# Substitutions in a nanobody against a HicB family antitoxin

The target was a HicB family antitoxin from an Acidobacteriota type II toxin-antitoxin system: MKFEGRVWKERGTRHWLVEVPILDVMTQGSTKADAFRMIADAIEELVGRKGFKVSVYPRGDGSFTVGSDRESEWIALMLRRQREAHHLTLAEVARRLGQKSPNAYARYEQGRSRPTVAKLEELLKAIDPGLEPVLKIA

The starting binder was a 118-residue nanobody: QVQLVESGGGLVQAGGSLRLSCVVSGSISSDNNMGWYRQAPGKQRELVAAIFSDGETYYVDSVKGRFTISKDNAKKTVYLQMNSLKPEDTADYFCNLFSKGRYGIRVWGQGTQVTVSS

Modelled complex:
């Protein structure tokens, strides 16, 4: 599973902006190549686990994708960033899922449980009820 | 812990002006950048303006010449001056802090609603 990112430079600045919106992460670099290194490093710091690596796949049109071979941790990061961007606690998400305790949801954000496709949609809609997931094949 | 508090939203007629404020509390590095995002109902959050730690600015094309981002480092406050407002500017506006380089810090405020009536 890969997520889309954008990289660009505004005319008249020295900064290359780079973001991965679904992970709610943005940083900058002094060059385009530096910006790719910085966004990979920023995502790795957000995970904070030894040996977790992020790969950047440029497309040459100001877009790129990012991925990790550690799928459960990758999905866990995305859920955490989406929840935090919506200012939700673990307990609030668990309540929206009809769960008595935050522990069952929290296992997904810890990378301890790997959701099915149907479960992943349910979790994302608990965070953002207006969300309409779409599948894109690159 | 870093916290961001937005204020200054409200109802305004088209062609009017508003000034949004974002007060930063907590301990932050001098290398942090500040931005304003907006989100209309049913749409994705979009970057509207950013001010970098070196004072350089960025604006999305749809607001260029109408919006001005600025900061007051002594007050730990970032402003968005919004002039010539249009109904299309109606959204929740969020202040955002994003870190320079590998630190990956990204902090959001709760947002302030701006409604532009025709």
């Amino acid at each position: 599973m890969k997520f889309e990112g954008r990289v660009w430079k505004e005319r008249g600045t020295r900064h290359w902006l780079v973001e991965v919106p679904i992970l709610d992460v943005m940083t900058q670099g002094s060059t385009k190549a530096d910006a790719f290194r910085m966004i990979a490093d920023a995502i790795e710091e957000l995970v904070g686990r030894k040996g977790f690596k992020v790969s950047v796949y440029p497309r040459g049109d100001g877009s790129f994708t990012v991925g990790s071979d550690r799928e459960s941790e990758w999905i866990a990061l995305m859920l955490r960033r989406q929840r935090e961007a919506h200012h939700l606690t673990l307990a609030e998400v668990a309540r929206r899922l009809g769960q008595k305790s935050p522990n069952a949801y929290a296992r997904y954000e810890q990378g301890r449980s790997r959701p099915t496709v149907a479960k992943l949609e349910e979790l994302l809609k608990a965070i953002d009820p207006g969300l309409e997931p779409v599948l894109k094949i690159a | 812990q870093v916290q961001l508090v937005e204020s200054g939203g409200g109802l305004v007629q088209a062609g009017g002006s508003l000034r949004l404020s974002c007060v930063v509390s907590g301990s932050i590095s001098s290398d942090n950048n500040m931005g304003w995002y907006r989100q209309a109902p049913g749409k994705q959050r979009e970057l509207v303006a950013a001010i970098f730690s070196d004072g350089e600015t960025y604006y999305v094309d749809s607001v260029k010449g109408r919006f001005t981002i600025s900061k007051d480092n002594a007050k730990k406050t970032v402003y968005l001056q919004m002039n010539s407002l249009k109904p299309e500017d109606t959204a929740d506006y969020f202040c955002n802090l994003f870190s320079k380089g590998r630190y990956g810090i990204r902090v959001w405020g709760q947002g302030t609603q701006v409604t532009v009536s025709s």

Numbering is sequential along each chain, rather than by an antibody scheme. In the starting model, the binder's CDR2 loop met the target loop around Arg14 and His15, while CDR3 lay along the strand from Asp24 to Gln28 and reached helical Asp41. All structures and binding outcomes here were computed, and none was measured.

Each trial was compared with the template, meaning the best design so far.

## Trial 1: phenylalanine 98 to histidine

The histidine variant was predicted to bind worse. Phe98 in CDR3 had rested against target Met26, and the variant gave no reliable pose. A smaller, more polar ring probably suited methionine poorly.

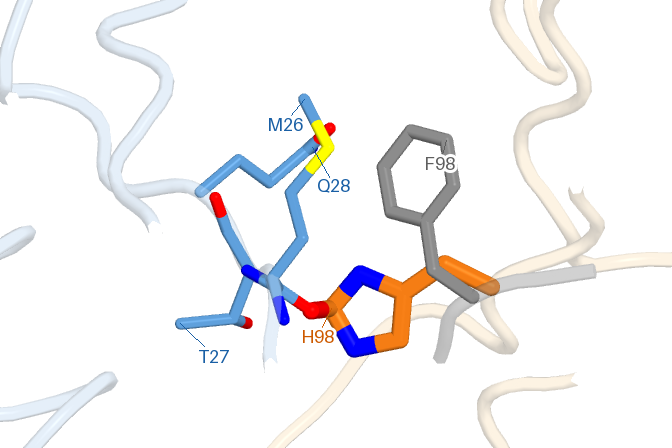
Phe98 (gray) to histidine (orange), with target Met26, Thr27 and Gln28 (blue). In every panel, a dashed line is a polar contact in that particular model; the text follows the consensus of the predictions, so the two can differ.

## Trial 2: tyrosine 58 to arginine, arginine 102 to glutamine

This pair seemed to hurt predicted binding. Tyr58 in CDR2 had touched target Glu10, and Arg102 in CDR3 target Asp41. The new complex was uncertain, and neither substitution could be blamed individually.

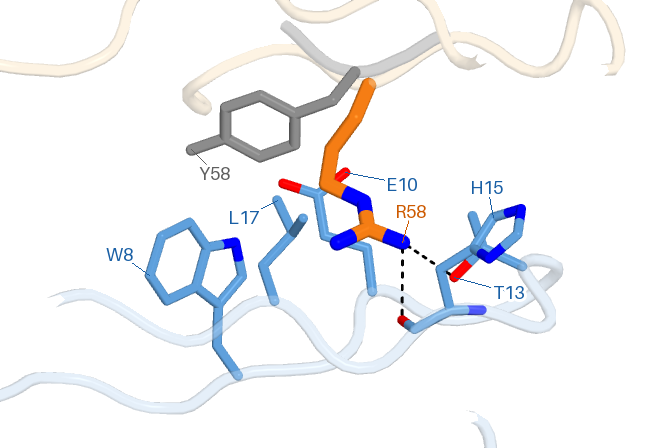
Tyr58 to arginine, with target Trp8, Glu10 and Leu17.

## Trial 3: glycine 101 to leucine

Carrying leucine here, the binder was expected to bind worse than the template. The backbone of Gly101 in CDR3 had hydrogen-bonded to target Thr27. No dependable pose emerged, perhaps because a bulky side chain hindered that close approach.

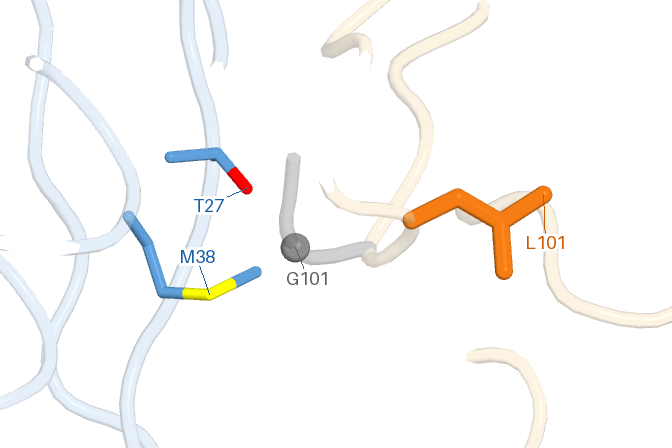
Gly101 to leucine, with target Thr27 and Met38.

## Trial 4: phenylalanine 98 to asparagine

The computed consequence of asparagine was weakened binding. The binder could not be placed confidently, again suggesting that target Met26 needed a broad nonpolar partner.

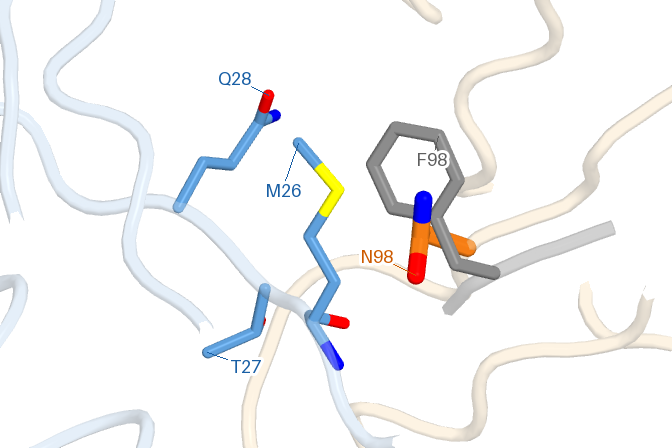
Phe98 to asparagine, with target Met26, Thr27 and Gln28.

## Trial 5: tyrosine 58 to histidine

This variant was predicted to bind about equally. His58 kept tyrosine's contact with target Glu10, touched Leu17 and hydrogen-bonded to Trp8. The extra contacts brought no evident benefit, and the template kept tyrosine.

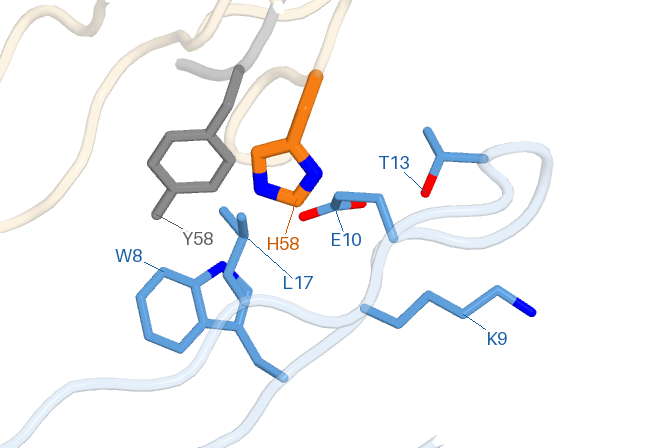
Tyr58 to histidine, with target Trp8, Glu10 and Leu17.

## Trial 6: aspartate 54 to serine, glutamate 56 to leucine

These substitutions appeared to hurt modelled binding. Both CDR2 acids had formed salt bridges with target Arg14 and hydrogen bonds with His15. Removing both charges beside a basic loop plausibly explained why no convincing pose remained.

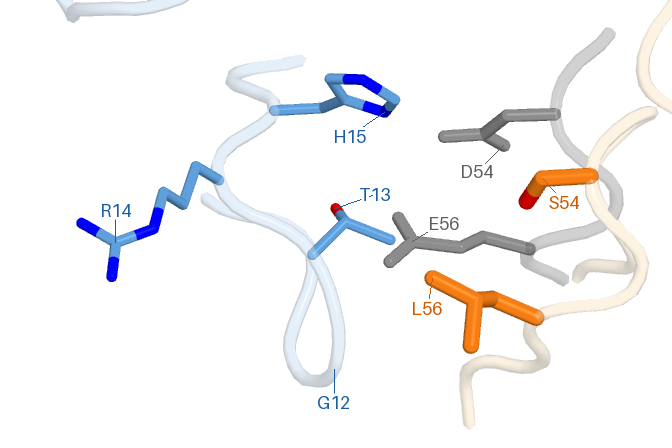
Asp54 to serine and Glu56 to leucine, with target Thr13, Arg14 and His15.

## Trial 7: phenylalanine 98 to tyrosine, arginine 102 to lysine

With this pair, predicted binding fell below the template's. The original residues had met target Met26 and Asp41, respectively. Both substitutions were conservative, yet the resulting model was too uncertain to explain the loss.

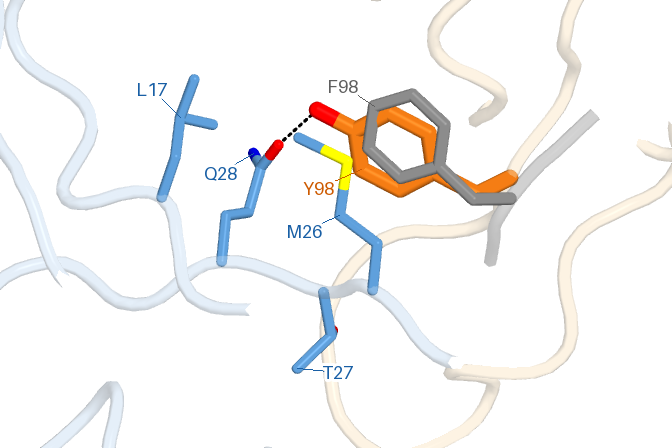
Phe98 to tyrosine, with target Leu17, Met26 and Gln28.

## Trial 8: serine 99 to glutamine

Glutamine preserved predicted binding. Either residue at this CDR3 position hydrogen-bonded to target Thr27 through its backbone, so the side chain probably mattered little. Serine stayed.

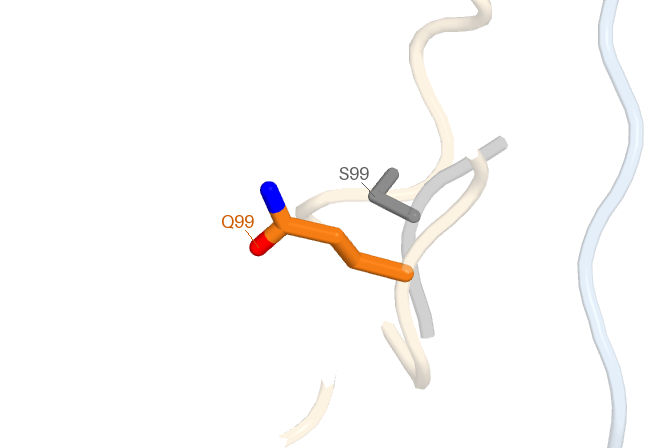
Ser99 to glutamine, with no target residue near enough to draw.

## Trial 9: phenylalanine 52 to serine, lysine 100 to arginine

This variant was predicted to bind worse. Phe52 in CDR2 had covered target His15, Leu17 and Gln28, while Lys100 in CDR3 leaned on Gln28. No trustworthy pose resulted, possibly through loss of the ring, though arginine may have contributed.

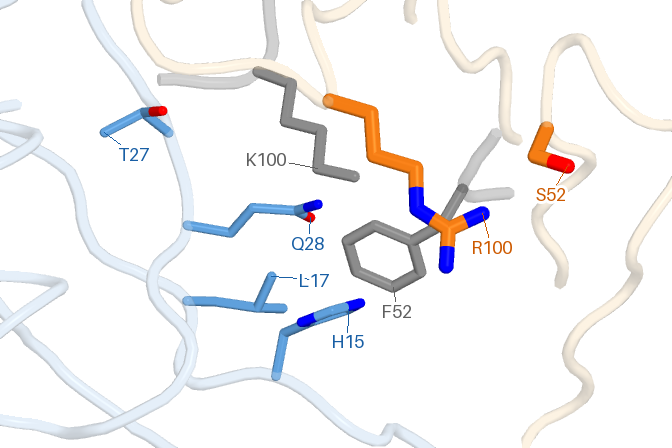
Phe52 to serine and Lys100 to arginine, with target His15, Leu17 and Gln28.

## Trial 10: phenylalanine 98 to tyrosine, glycine 101 to leucine

The combination seemed to hurt computed binding. The fate of the contacts with target Met26 and Thr27 was unresolved. Leu101 had already been unfavorable alone, and Tyr98 did not rescue it.

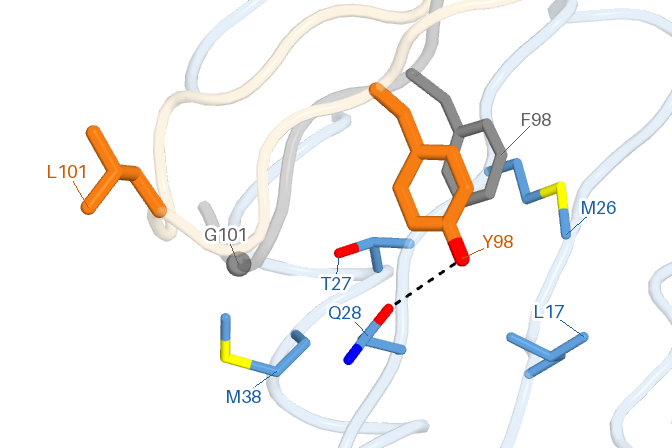
Phe98 to tyrosine and Gly101 to leucine, with target Met26, Thr27 and Met38.

## Trial 11: phenylalanine 52 to methionine, lysine 100 to serine

Carrying both, the binder was predicted to bind better and became the template. Met52 retained the packing against target His15, Leu17 and Gln28, while Ser100 only grazed Thr27, Gln28 and Met38. Binder Arg102 gained a salt bridge to target Asp41. A shorter residue 100 may have let CDR3 settle, although neither substitution was tested alone.

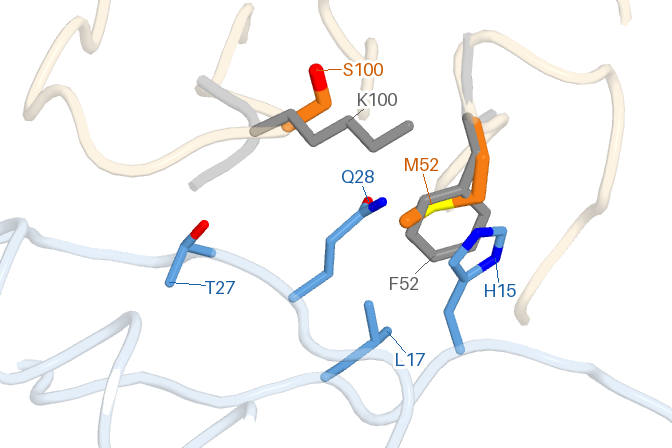
Phe52 to methionine and Lys100 to serine, with target His15, Leu17 and Gln28.

## Trial 12: glutamate 56 to aspartate, phenylalanine 98 to tryptophan

The modelled result was strengthened binding, and both were carried forward. Asp56 kept the hydrogen bond to target Arg14's backbone, lost the one to His15 and formed a salt bridge with Arg14. Trp98 still covered target Met26 and added a hydrogen bond to Gln28, as did binder Ser100. Tryptophan offers both a broad face and a donor, but its share of the gain was unknown.

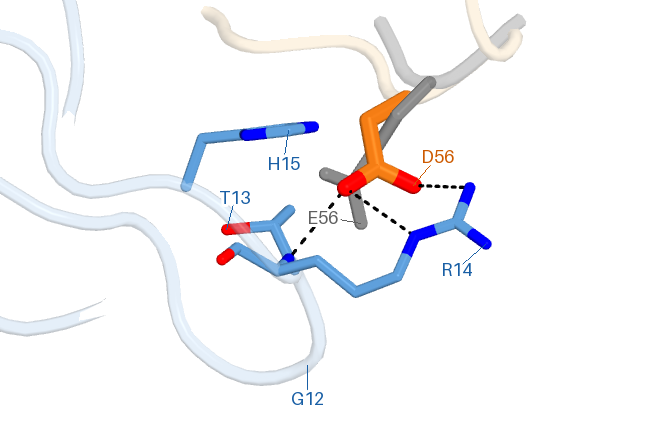
Glu56 to aspartate, with target Thr13, Arg14 and His15.

## Trial 13: aspartate 56 to tyrosine, serine 100 to threonine

This variant was predicted to bind far worse. Asp56 had paired with target Arg14 and Ser100 with Gln28, and no credible pose survived. Lost charge or added bulk could have been responsible.

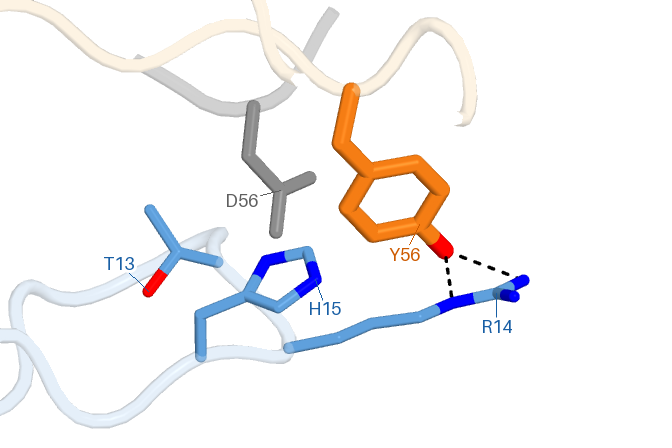
Asp56 to tyrosine, with target Thr13, Arg14 and His15.

## Trial 14: methionine 52 to phenylalanine

Restoring phenylalanine seemed to help predicted binding, and it was kept. The ring reached target Thr13 as well as methionine's partners His15, Leu17 and Gln28. Binder Thr57 and Lys64 gained hydrogen bonds to target Thr13 and Arg11, respectively, while binder Asp54 lost some loop contacts. In hindsight, the gain in trial 11 may have owed more to Ser100, though the background differed.

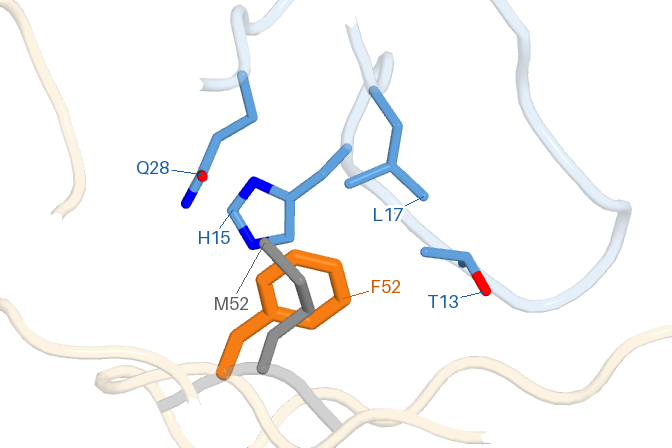
Met52 to phenylalanine, with target Thr13, His15, Leu17 and Gln28.

## Trial 15: arginine 102 to threonine

With threonine, the binder was expected to bind better than the template, which it replaced. The salt bridge to target Asp41 disappeared, but Thr102 nestled against Met38, Asp41 and Ala42 and hydrogen-bonded to Glu45. Binder Ser99 also regained its backbone bond to target Thr27. A close fit against the helix apparently outweighed the charge pair.

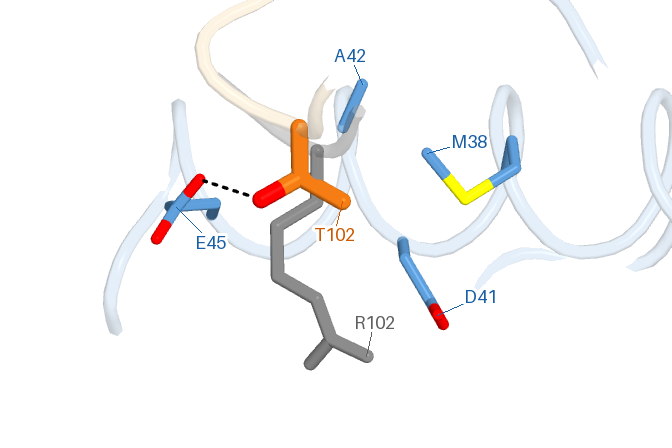
Arg102 to threonine, with target Met38, Asp41, Ala42 and Glu45.

## Trial 16: aspartate 56 to tyrosine, threonine 57 to isoleucine

The pair greatly weakened computed binding. Both CDR2 residues had hydrogen-bonded to target Thr13, and Asp56 also to the Arg14 backbone. The variant could not be reliably positioned. Tyr56 featured in both large losses, making it the likely but unproven cause.

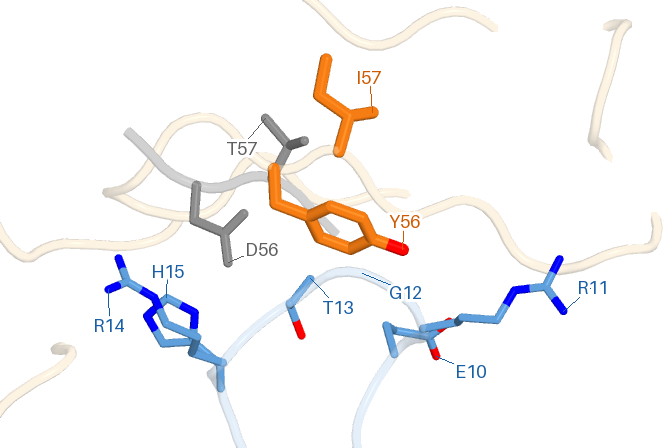
Asp56 to tyrosine and Thr57 to isoleucine, with target Glu10 through His15.

## Trial 17: phenylalanine 52 to leucine

The leucine variant was predicted to bind worse. Leu52 touched target His15 and Leu17 but no longer reached Gln28. Binder Thr57 lost its bond to target Thr13, and binder Tyr58 switched its hydrogen bond from target Trp8 to Thr13. Leucine was probably too short to span the patch.

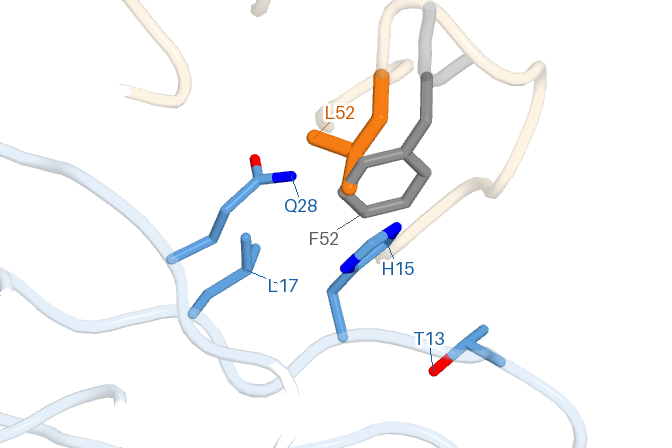
Phe52 to leucine, with target Thr13, His15, Leu17 and Gln28.

## The final design and what this target wants

The best design came from trial 15 and was predicted to bind far better than the start: QVQLVESGGGLVQAGGSLRLSCVVSGSISSDNNMGWYRQAPGKQRELVAAIFSDGDTYYVDSVKGRFTISKDNAKKTVYLQMNSLKPEDTADYFCNLWSSGTYGIRVWGQGTQVTVSS

Its confidently modelled complex carried glutamate 56 to aspartate, phenylalanine 98 to tryptophan, lysine 100 to serine and arginine 102 to threonine.

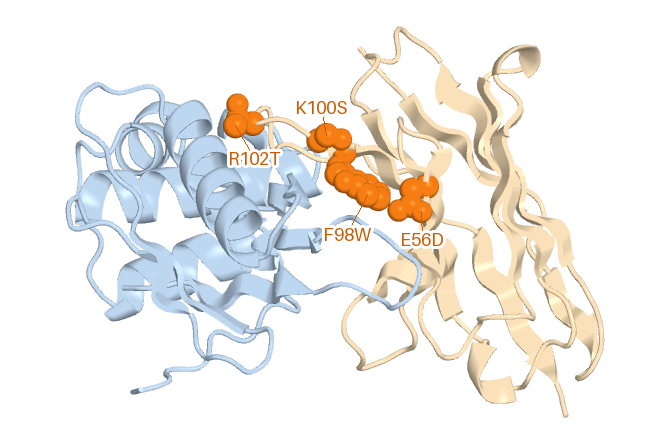
The final complex, with the target pale blue, the binder pale orange and the substituted side chains as orange spheres.

In CDR2, the predictions favored phenylalanine at 52, spanning target His15, Leu17 and Gln28, and acids at 54 and 56 beside the target's Arg14 loop. In CDR3, they favored a large, mostly nonpolar ring at 98 over target Met26, glycine at 101, and small hydroxyl side chains at 100 and 102, facing target Gln28 and the helix. Binder residues 99 to 101 held target Thr27 through their backbones, while the untested Arg106 paired with target Glu19 and Asp24.

Positions 58 and 99 tolerated histidine and glutamine, respectively. The predictions argued against smaller polar residues at 98, bulk at 101 and giving up the ring at 52. On the evidence of paired substitutions, they also disfavored removing both CDR2 acids or placing tyrosine at 56.